# Designing a minibinder against a saposin B-type domain-containing protein

The target is a saposin B-type domain-containing protein, and the sequence used here may be just one domain of it.

Target sequence: MFKSRSEELLDSIQTNIECPPATQDISLNLYNRKICVEKANYGPANPELDNNNFWQKKAELFKTSVEEAQTMRCKNCAAFVIKEKMRRCIEKGIASTSINEEDIAKDIIDEANLGYCELFDFKCAGDRTCDAWITGGPLGDS

Starting minibinder, 65 residues: SIAGLRKIFRKFVKKNLKTIKRDAKSLKKRFKAILLEHADYDEEDVAALDDDLSDIAEDLAKEFN

The predicted pose of the binder on its target:
Amino acid sequence: MFKSRSEELLDSIQTNIECPPATQDISLNLYNRKICVEKANYGPANPELDNNNFWQKKAELFKTSVEEAQTMRCKNCAAFVIKEKMRRCIEKGIASTSINEEDIAKDIIDEANLGYCELFDFKCAGDRTCDAWITGGPLGDS
Amino acid sequence: SIAGLRKIFRKFVKKNLKTIKRDAKSLKKRFKAILLEHADYDEEDVAALDDDLSDIAEDLAKEFN
Repeated sequence: MFKSRSEELLDSIQTNIECPPATQDISLNLYNRKICVEKANYGPANPELDNNNFWQKKAELFKTSVEEAQTMRCKNCAAFVIKEKMRRCIEKGIASTSINEEDIAKDIIDEANLGYCELFDFKCAGDRTCDAWITGGPLGDS
Repeated sequence: SIAGLRKIFRKFVKKNLKTIKRDAKSLKKRFKAILLEHADYDEEDVAALDDDLSDIAEDLAKEFN
């Protein structure tokens, strides 16, 4: 019990203000995503498929093997944020703009392996990648 | 995975048919929109799910009639 009631309310307001706009604004998220697709080849679509041509192009870009290129995913990118505070922002955005079910939002985040890309400012799928991938991620709580 | 999304959609329909008073068809449309708008799925992904989601919506709609 470290905060008064008014301090707890203020922190809640500040937390909401600090959520990246793209976690709350669908149009902004999709716009920023489109930029990542067009400028940095964000993909692949349906990353559970083989996508051999996509991974060959990434391997050429990074001057490495296809096998190594396939390991370079948003979920291990240094710009990929999965901290609990960010997860809450993503959950709130999904739940408040769609069906109002927190459990469904959590399930969708887990299924899609969603996190926030601080480089292109949108919610990205952890199994996708882009040309600006940076080693050393994700940015988690631990 | 398609199996994981089927489970989530089934849960989604069950929760919403009881509280929103169903239209299972509209719940399918809303779930697809969530996937496209928030969860980074593509139109091809959602199209591949369409028959599965329709089957689930029909089954659950019968169950709540």

The site on the target includes an isoleucine-rich patch (I26, I94, I99, I104, I108) and acidic neighbours (E101, D103, D107, E111). It also takes in the target's R33 and R128 and its loop around N46.

Structures and outcomes alike are computed, not measured: each effect comes from comparing predicted interfaces. Every variant is built on and compared with the working design, meaning the best so far. Mutations are always in the binder, and target residues are labelled as such.

## 1. K11Y+A39G

Scoring K11Y+A39G suggests poorer predicted binding. In helix 1, K11 lies against target I104 and forms a salt bridge with target D107; tyrosine keeps only the packing. Nearby K15 also loses target E101, while loop position 39 only grazes the target as either residue. Lost charge pairing is a plausible cause, though the mutations are not separated.

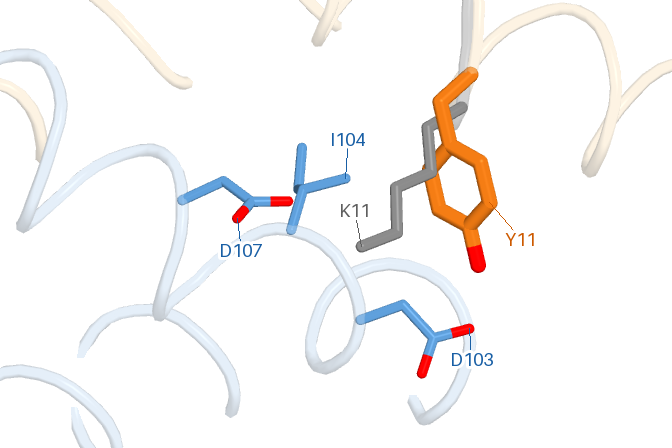
K11Y beside target D103, I104 and D107, with the old side chain gray, the new one orange and target residues blue. Throughout, dashed lines are the polar contacts of just the one model drawn; the discussion ignores those that don't recur across predictions.

## 2. E37A+D40E

Flag on E37A+D40E: a large predicted affinity loss. E37 in helix 2 rests on target I26. Loop residue D40 forms salt bridges with target R33 and R128 and a hydrogen bond with target Y42. The variant cannot be placed reliably on the target. Glutamate keeps the charge but may be too long for that network, and trimming E37 may also contribute.

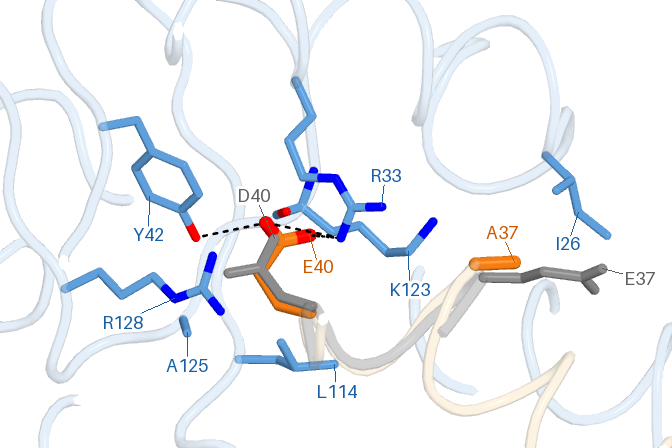
D40E and E37A, with target residues including I26, R33, Y42 and R128.

## 3. L17A+D45E

The short version for L17A+D45E: better binding is predicted. Loop position 17 makes no lasting target contact before or after. In helix 3, position 45 keeps its salt bridge to target R128 and trades a hydrogen bond with target N46 for packing against it. The longer side chain may fit this loop better, although an indirect effect of L17A is possible. Both mutations enter the working design.

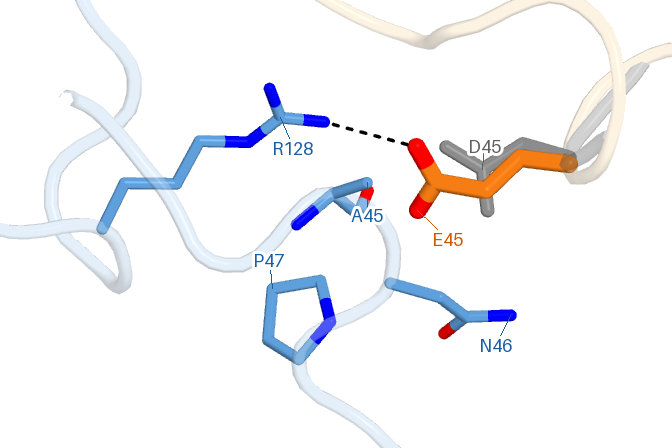
D45E with target A45, N46, P47 and R128.

## 4. I8M

I8M is predicted to render the binder far less potent at binding. I8 in helix 1 nestles against target D107, I108 and E111. Methionine loses target E111, as does the binder's L5, and other contacts rearrange, with Y41 leaving target A112. Compact, branched isoleucine probably seats the helix better than flexible methionine.

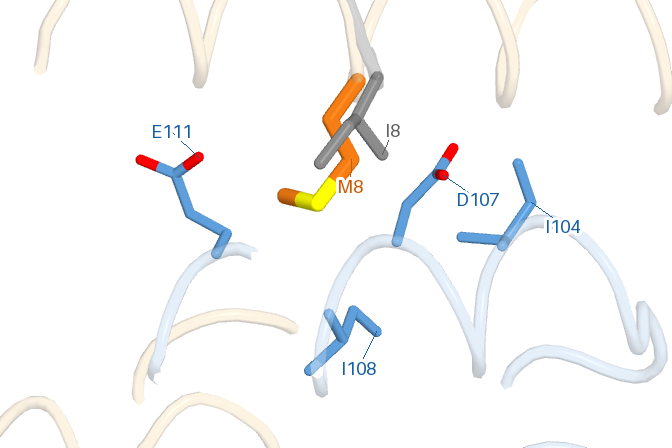
I8M with target I104, D107, I108 and E111.

## 5. G4Y+F31R

Scoring G4Y+F31R suggests much poorer predicted binding. G4 in helix 1 only brushes target E111, and F31 in helix 2 does the same at target I108. The variant has no dependable pose from which to read contacts. Tyrosine may crowd the target helix, or arginine may bring charge into nonpolar surroundings.

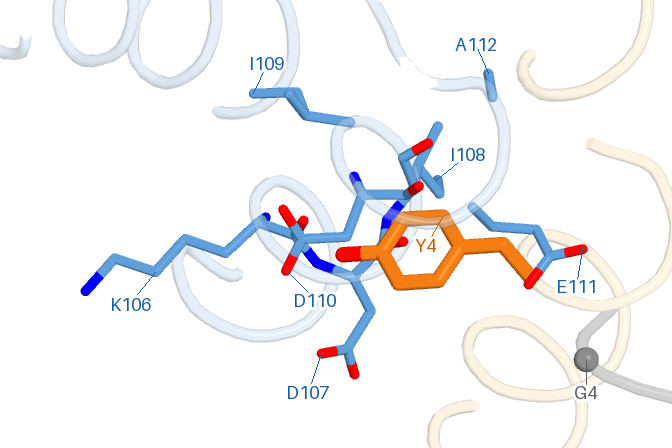
G4Y, with the variant laid onto the earlier design's pose, beside target K106 through A112.

## 6. E45Q

Flag on E45Q: a predicted no-op for affinity. Glutamine stays against target N46 and replaces the salt bridge to target R128 with a hydrogen bond, while D40 adds a hydrogen bond to the backbone of target A125. A negative charge therefore seems dispensable at position 45. The working design keeps E45.

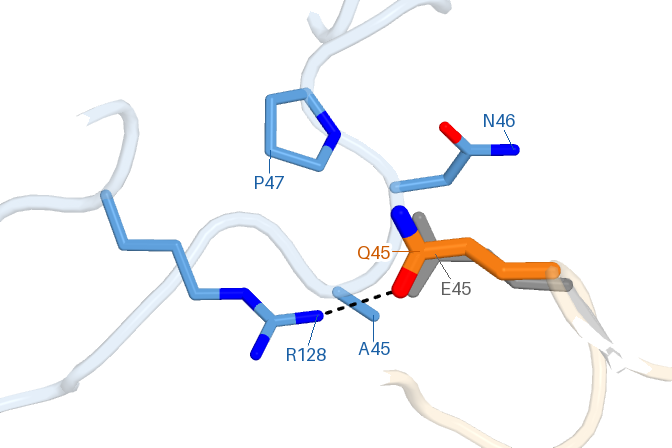
E45Q with target A45, N46, P47 and R128.

## 7. G4Y+I8K

The short version for G4Y+I8K: far worse binding is expected. G4 skims target E111 and I8 sits against target D107, I108 and E111, but the variant finds no convincing placement. Despite the nearby acids, lysine may be a poor substitute for nonpolar packing. G4Y also appears in variant 5, so it could be responsible for both losses.

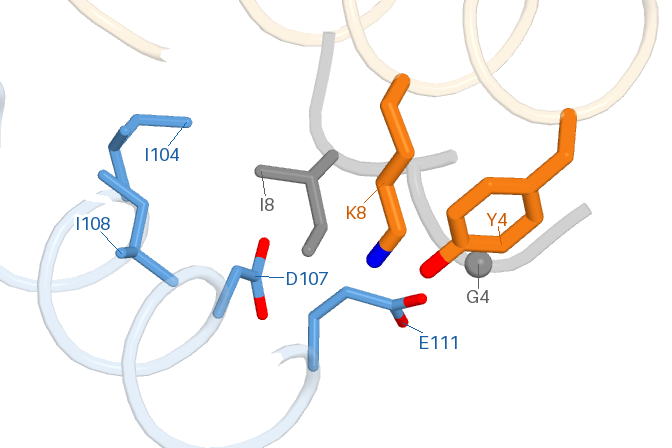
I8K and G4Y with target I104, D107, I108 and E111.

## 8. R30Q

R30Q renders the binder less potent in modelled binding. R30 in helix 2 donates a hydrogen bond to the backbone of target S98, whereas the shorter glutamine hardly reaches target S98 and I99. That is the visible change, but it does not establish that the bond itself is what matters.

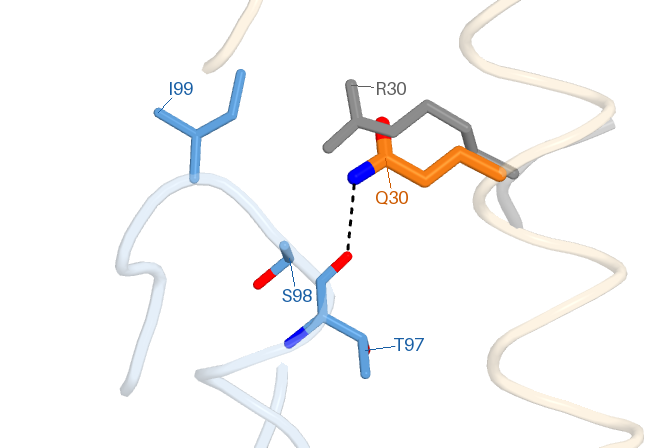
R30Q with target T97, S98 and I99.

## 9. K11N+F31Y

Scoring K11N+F31Y suggests far poorer computed binding. In the working design, K11 pairs with target D103 and D107 and lies on target I104; asparagine holds none of these. Y31 gains packing on target I104 and I108, and target E101 switches its salt bridge from the binder's K15 to R30. As in variant 1, removing a long, positive side chain from an acidic surface is a likely cost, though F31Y may share the blame.

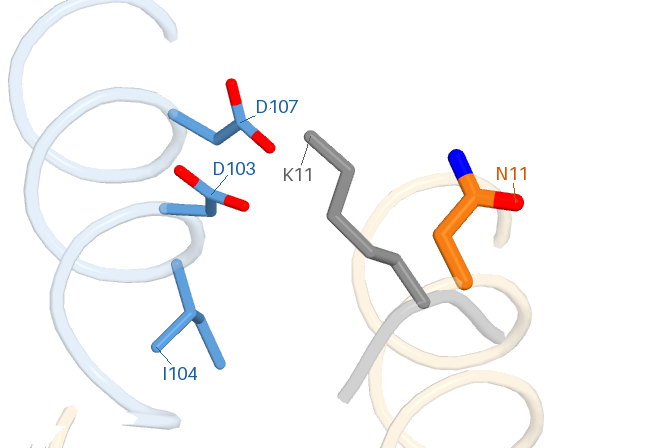
K11N with target D103, I104 and D107.

## 10. D40K

Flag on D40K: a large computed affinity loss. Aspartate bridges target R33 and R128, and with lysine no reliable complex emerges. A positive charge between two arginines probably turns attraction into repulsion. This single mutation ties the loss directly to position 40.

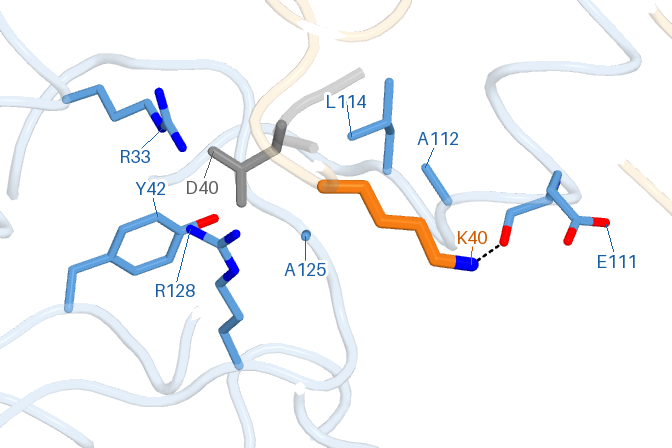
D40K with target residues including R33, Y42, A125 and R128.

## 11. L36F

The short version for L36F: likely no change in predicted binding. L36 in helix 2 just reaches target L30, and the larger ring makes fuller contact with it. D40 gains a hydrogen bond to the target backbone, but D42 loses target A45 and E45 loses target N46. These changes may cancel, and the working design keeps L36.

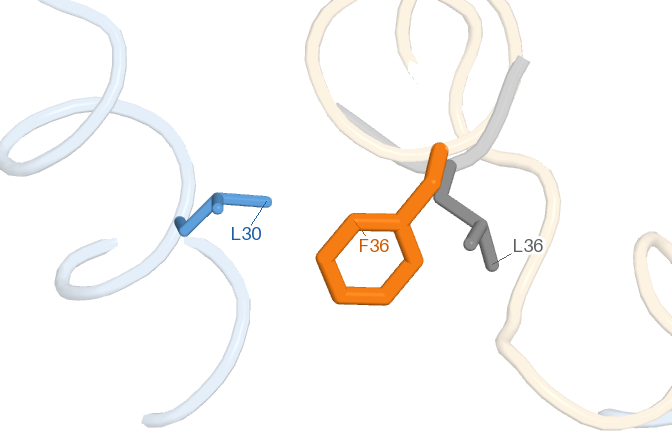
L36F with target L30.

## 12. L5M+Y41S

L5M+Y41S is expected to render the binder much less potent at binding. Position 5 in helix 1 touches target E111 as either residue. Loop residue Y41 leans on target A112, whereas serine gives that up and only skims target R33 and R128. Losing the ring next to D40 seems the likelier cause, but it is not tested alone.

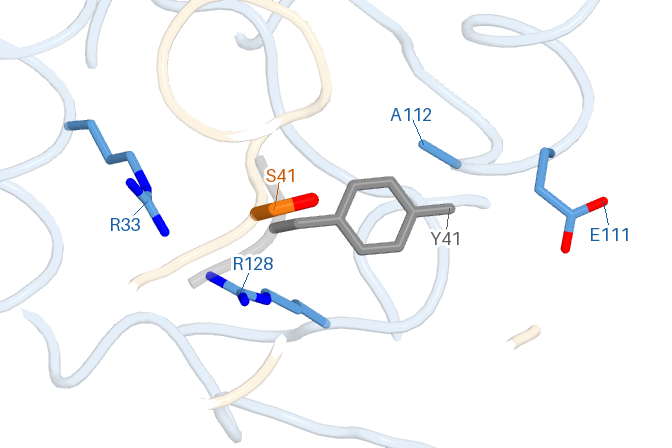
Y41S with target R33, E111, A112 and R128.

## 13. R30E+E37N

Scoring R30E+E37N suggests poorer predicted binding. In helix 2, position 30 exchanges its hydrogen bond to the backbone of target S98 for packing on target I99, and position 37 stays on target I26. The contacts offer no clear explanation, although glutamate may be unwelcome near the target's acidic stretch.

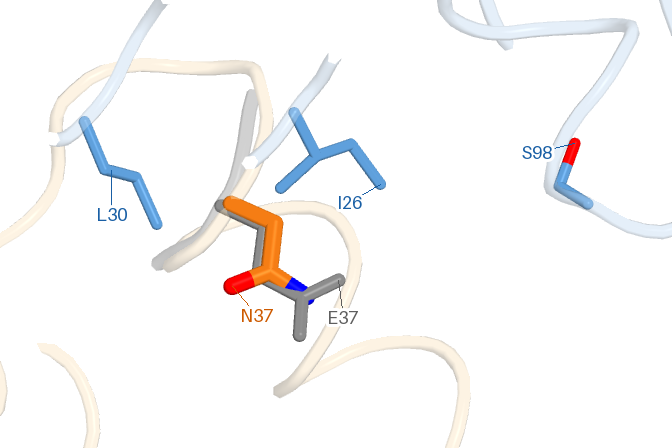
E37N with target I26, L30 and S98.

## 14. R30Y

Flag on R30Y: a predicted affinity gain. Tyrosine drops the hydrogen bond to target S98 and makes no persistent target contact itself. Elsewhere, H38 gains packing on target I99 and I108, and D40 adds a backbone hydrogen bond to target R33. Meanwhile F12 loses target I104, K15 loses target D103, and H38 loses its hydrogen bond to target K123. The benefit appears indirect, perhaps from how helix 2 settles onto the isoleucine patch. R30Y joins the working design.

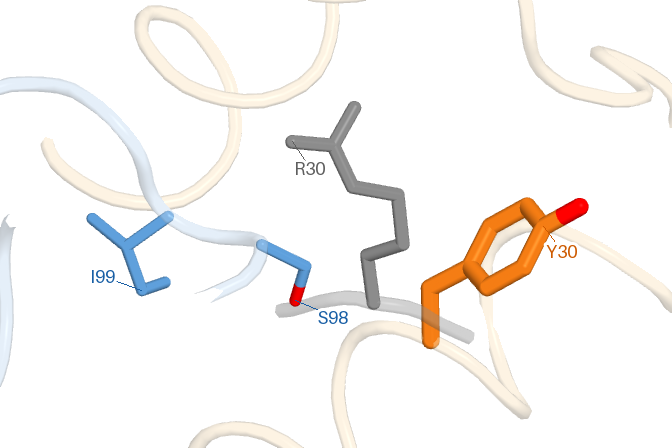
R30Y with target S98 and I99.

## 15. H38V+D40W

The short version for H38V+D40W: far worse binding is predicted. H38 in helix 2 sits among target I26, I94, I99 and I108 and hydrogen-bonds to target T97. Of these, valine keeps only target I94 and I108. W40 retains the backbone hydrogen bonds to target R33 and R128 but loses the salt bridges, lying instead against target I108, E111 and A112. The pose shifts, and the new nonpolar contacts apparently cannot replace the polar network. Either mutation could contribute.

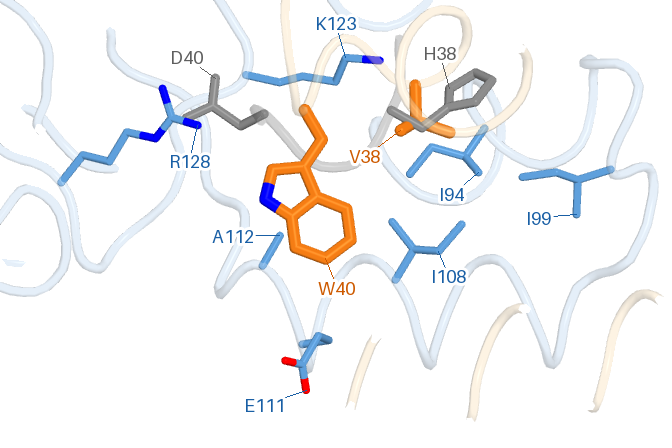
D40W and H38V with target residues including I94, I108, E111 and R128.

## 16. F12Y+E45Y

F12Y+E45Y is predicted to render the binder more potent at binding. Position 12 in helix 1 rests on target I99 with either ring. Y45 gives up contact with target A45 and the salt bridge to target R128, lies along target N46, P47 and E48, and hydrogen-bonds to the last of these. An aromatic face against this proline-containing loop may explain the gain, though F12Y could contribute. Both mutations are carried forward.

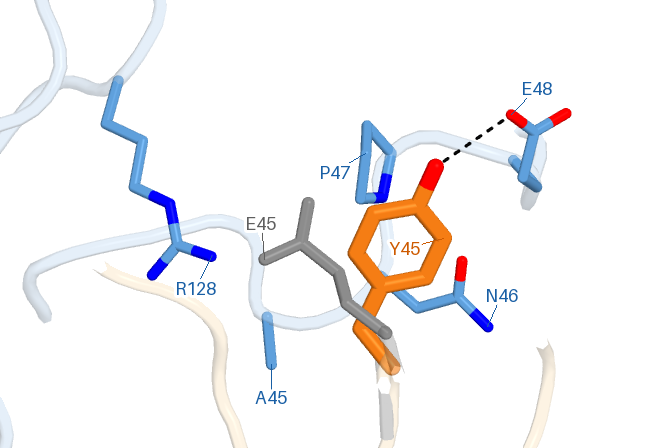
E45Y with target A45, N46, P47, E48 and R128.

## The final design

Variant 16 is the best overall. It differs from the start by F12Y+L17A+R30Y+D45Y, has a confidently modelled interface, and is predicted to bind far better.

Final sequence: SIAGLRKIFRKYVKKNAKTIKRDAKSLKKYFKAILLEHADYDEEYVAALDDDLSDIAEDLAKEFN

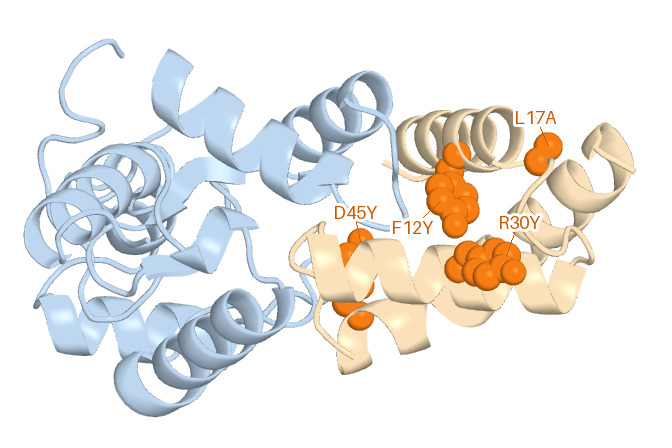
The whole final complex, with the target pale blue, the binder pale orange and side chains that differ from the start as orange spheres.

## What this target wants from a binder

The predictions favor an aspartate at binder position 40 between target R33 and R128, with D42 sharing those arginines. Alongside, they favor keeping aromatic Y41 and H38, which combines isoleucine packing with a hydrogen bond, though both were changed only in pairs. In helix 1, they favor branched, nonpolar I8 and, again from paired mutations, a long, positive K11 facing target D103 and D107.

At position 45, reach along the target loop seems to count for more than charge, and tyrosine appears in the best design. Tyrosine is also favored at position 30, apparently indirectly.

The predictions argue against reversing the charge at 40, methionine at 8 and glutamine at 30. Less certainly, they also discourage enlarging D40, neutralizing K11, shrinking H38 or Y41, and putting a bulky ring at position 4.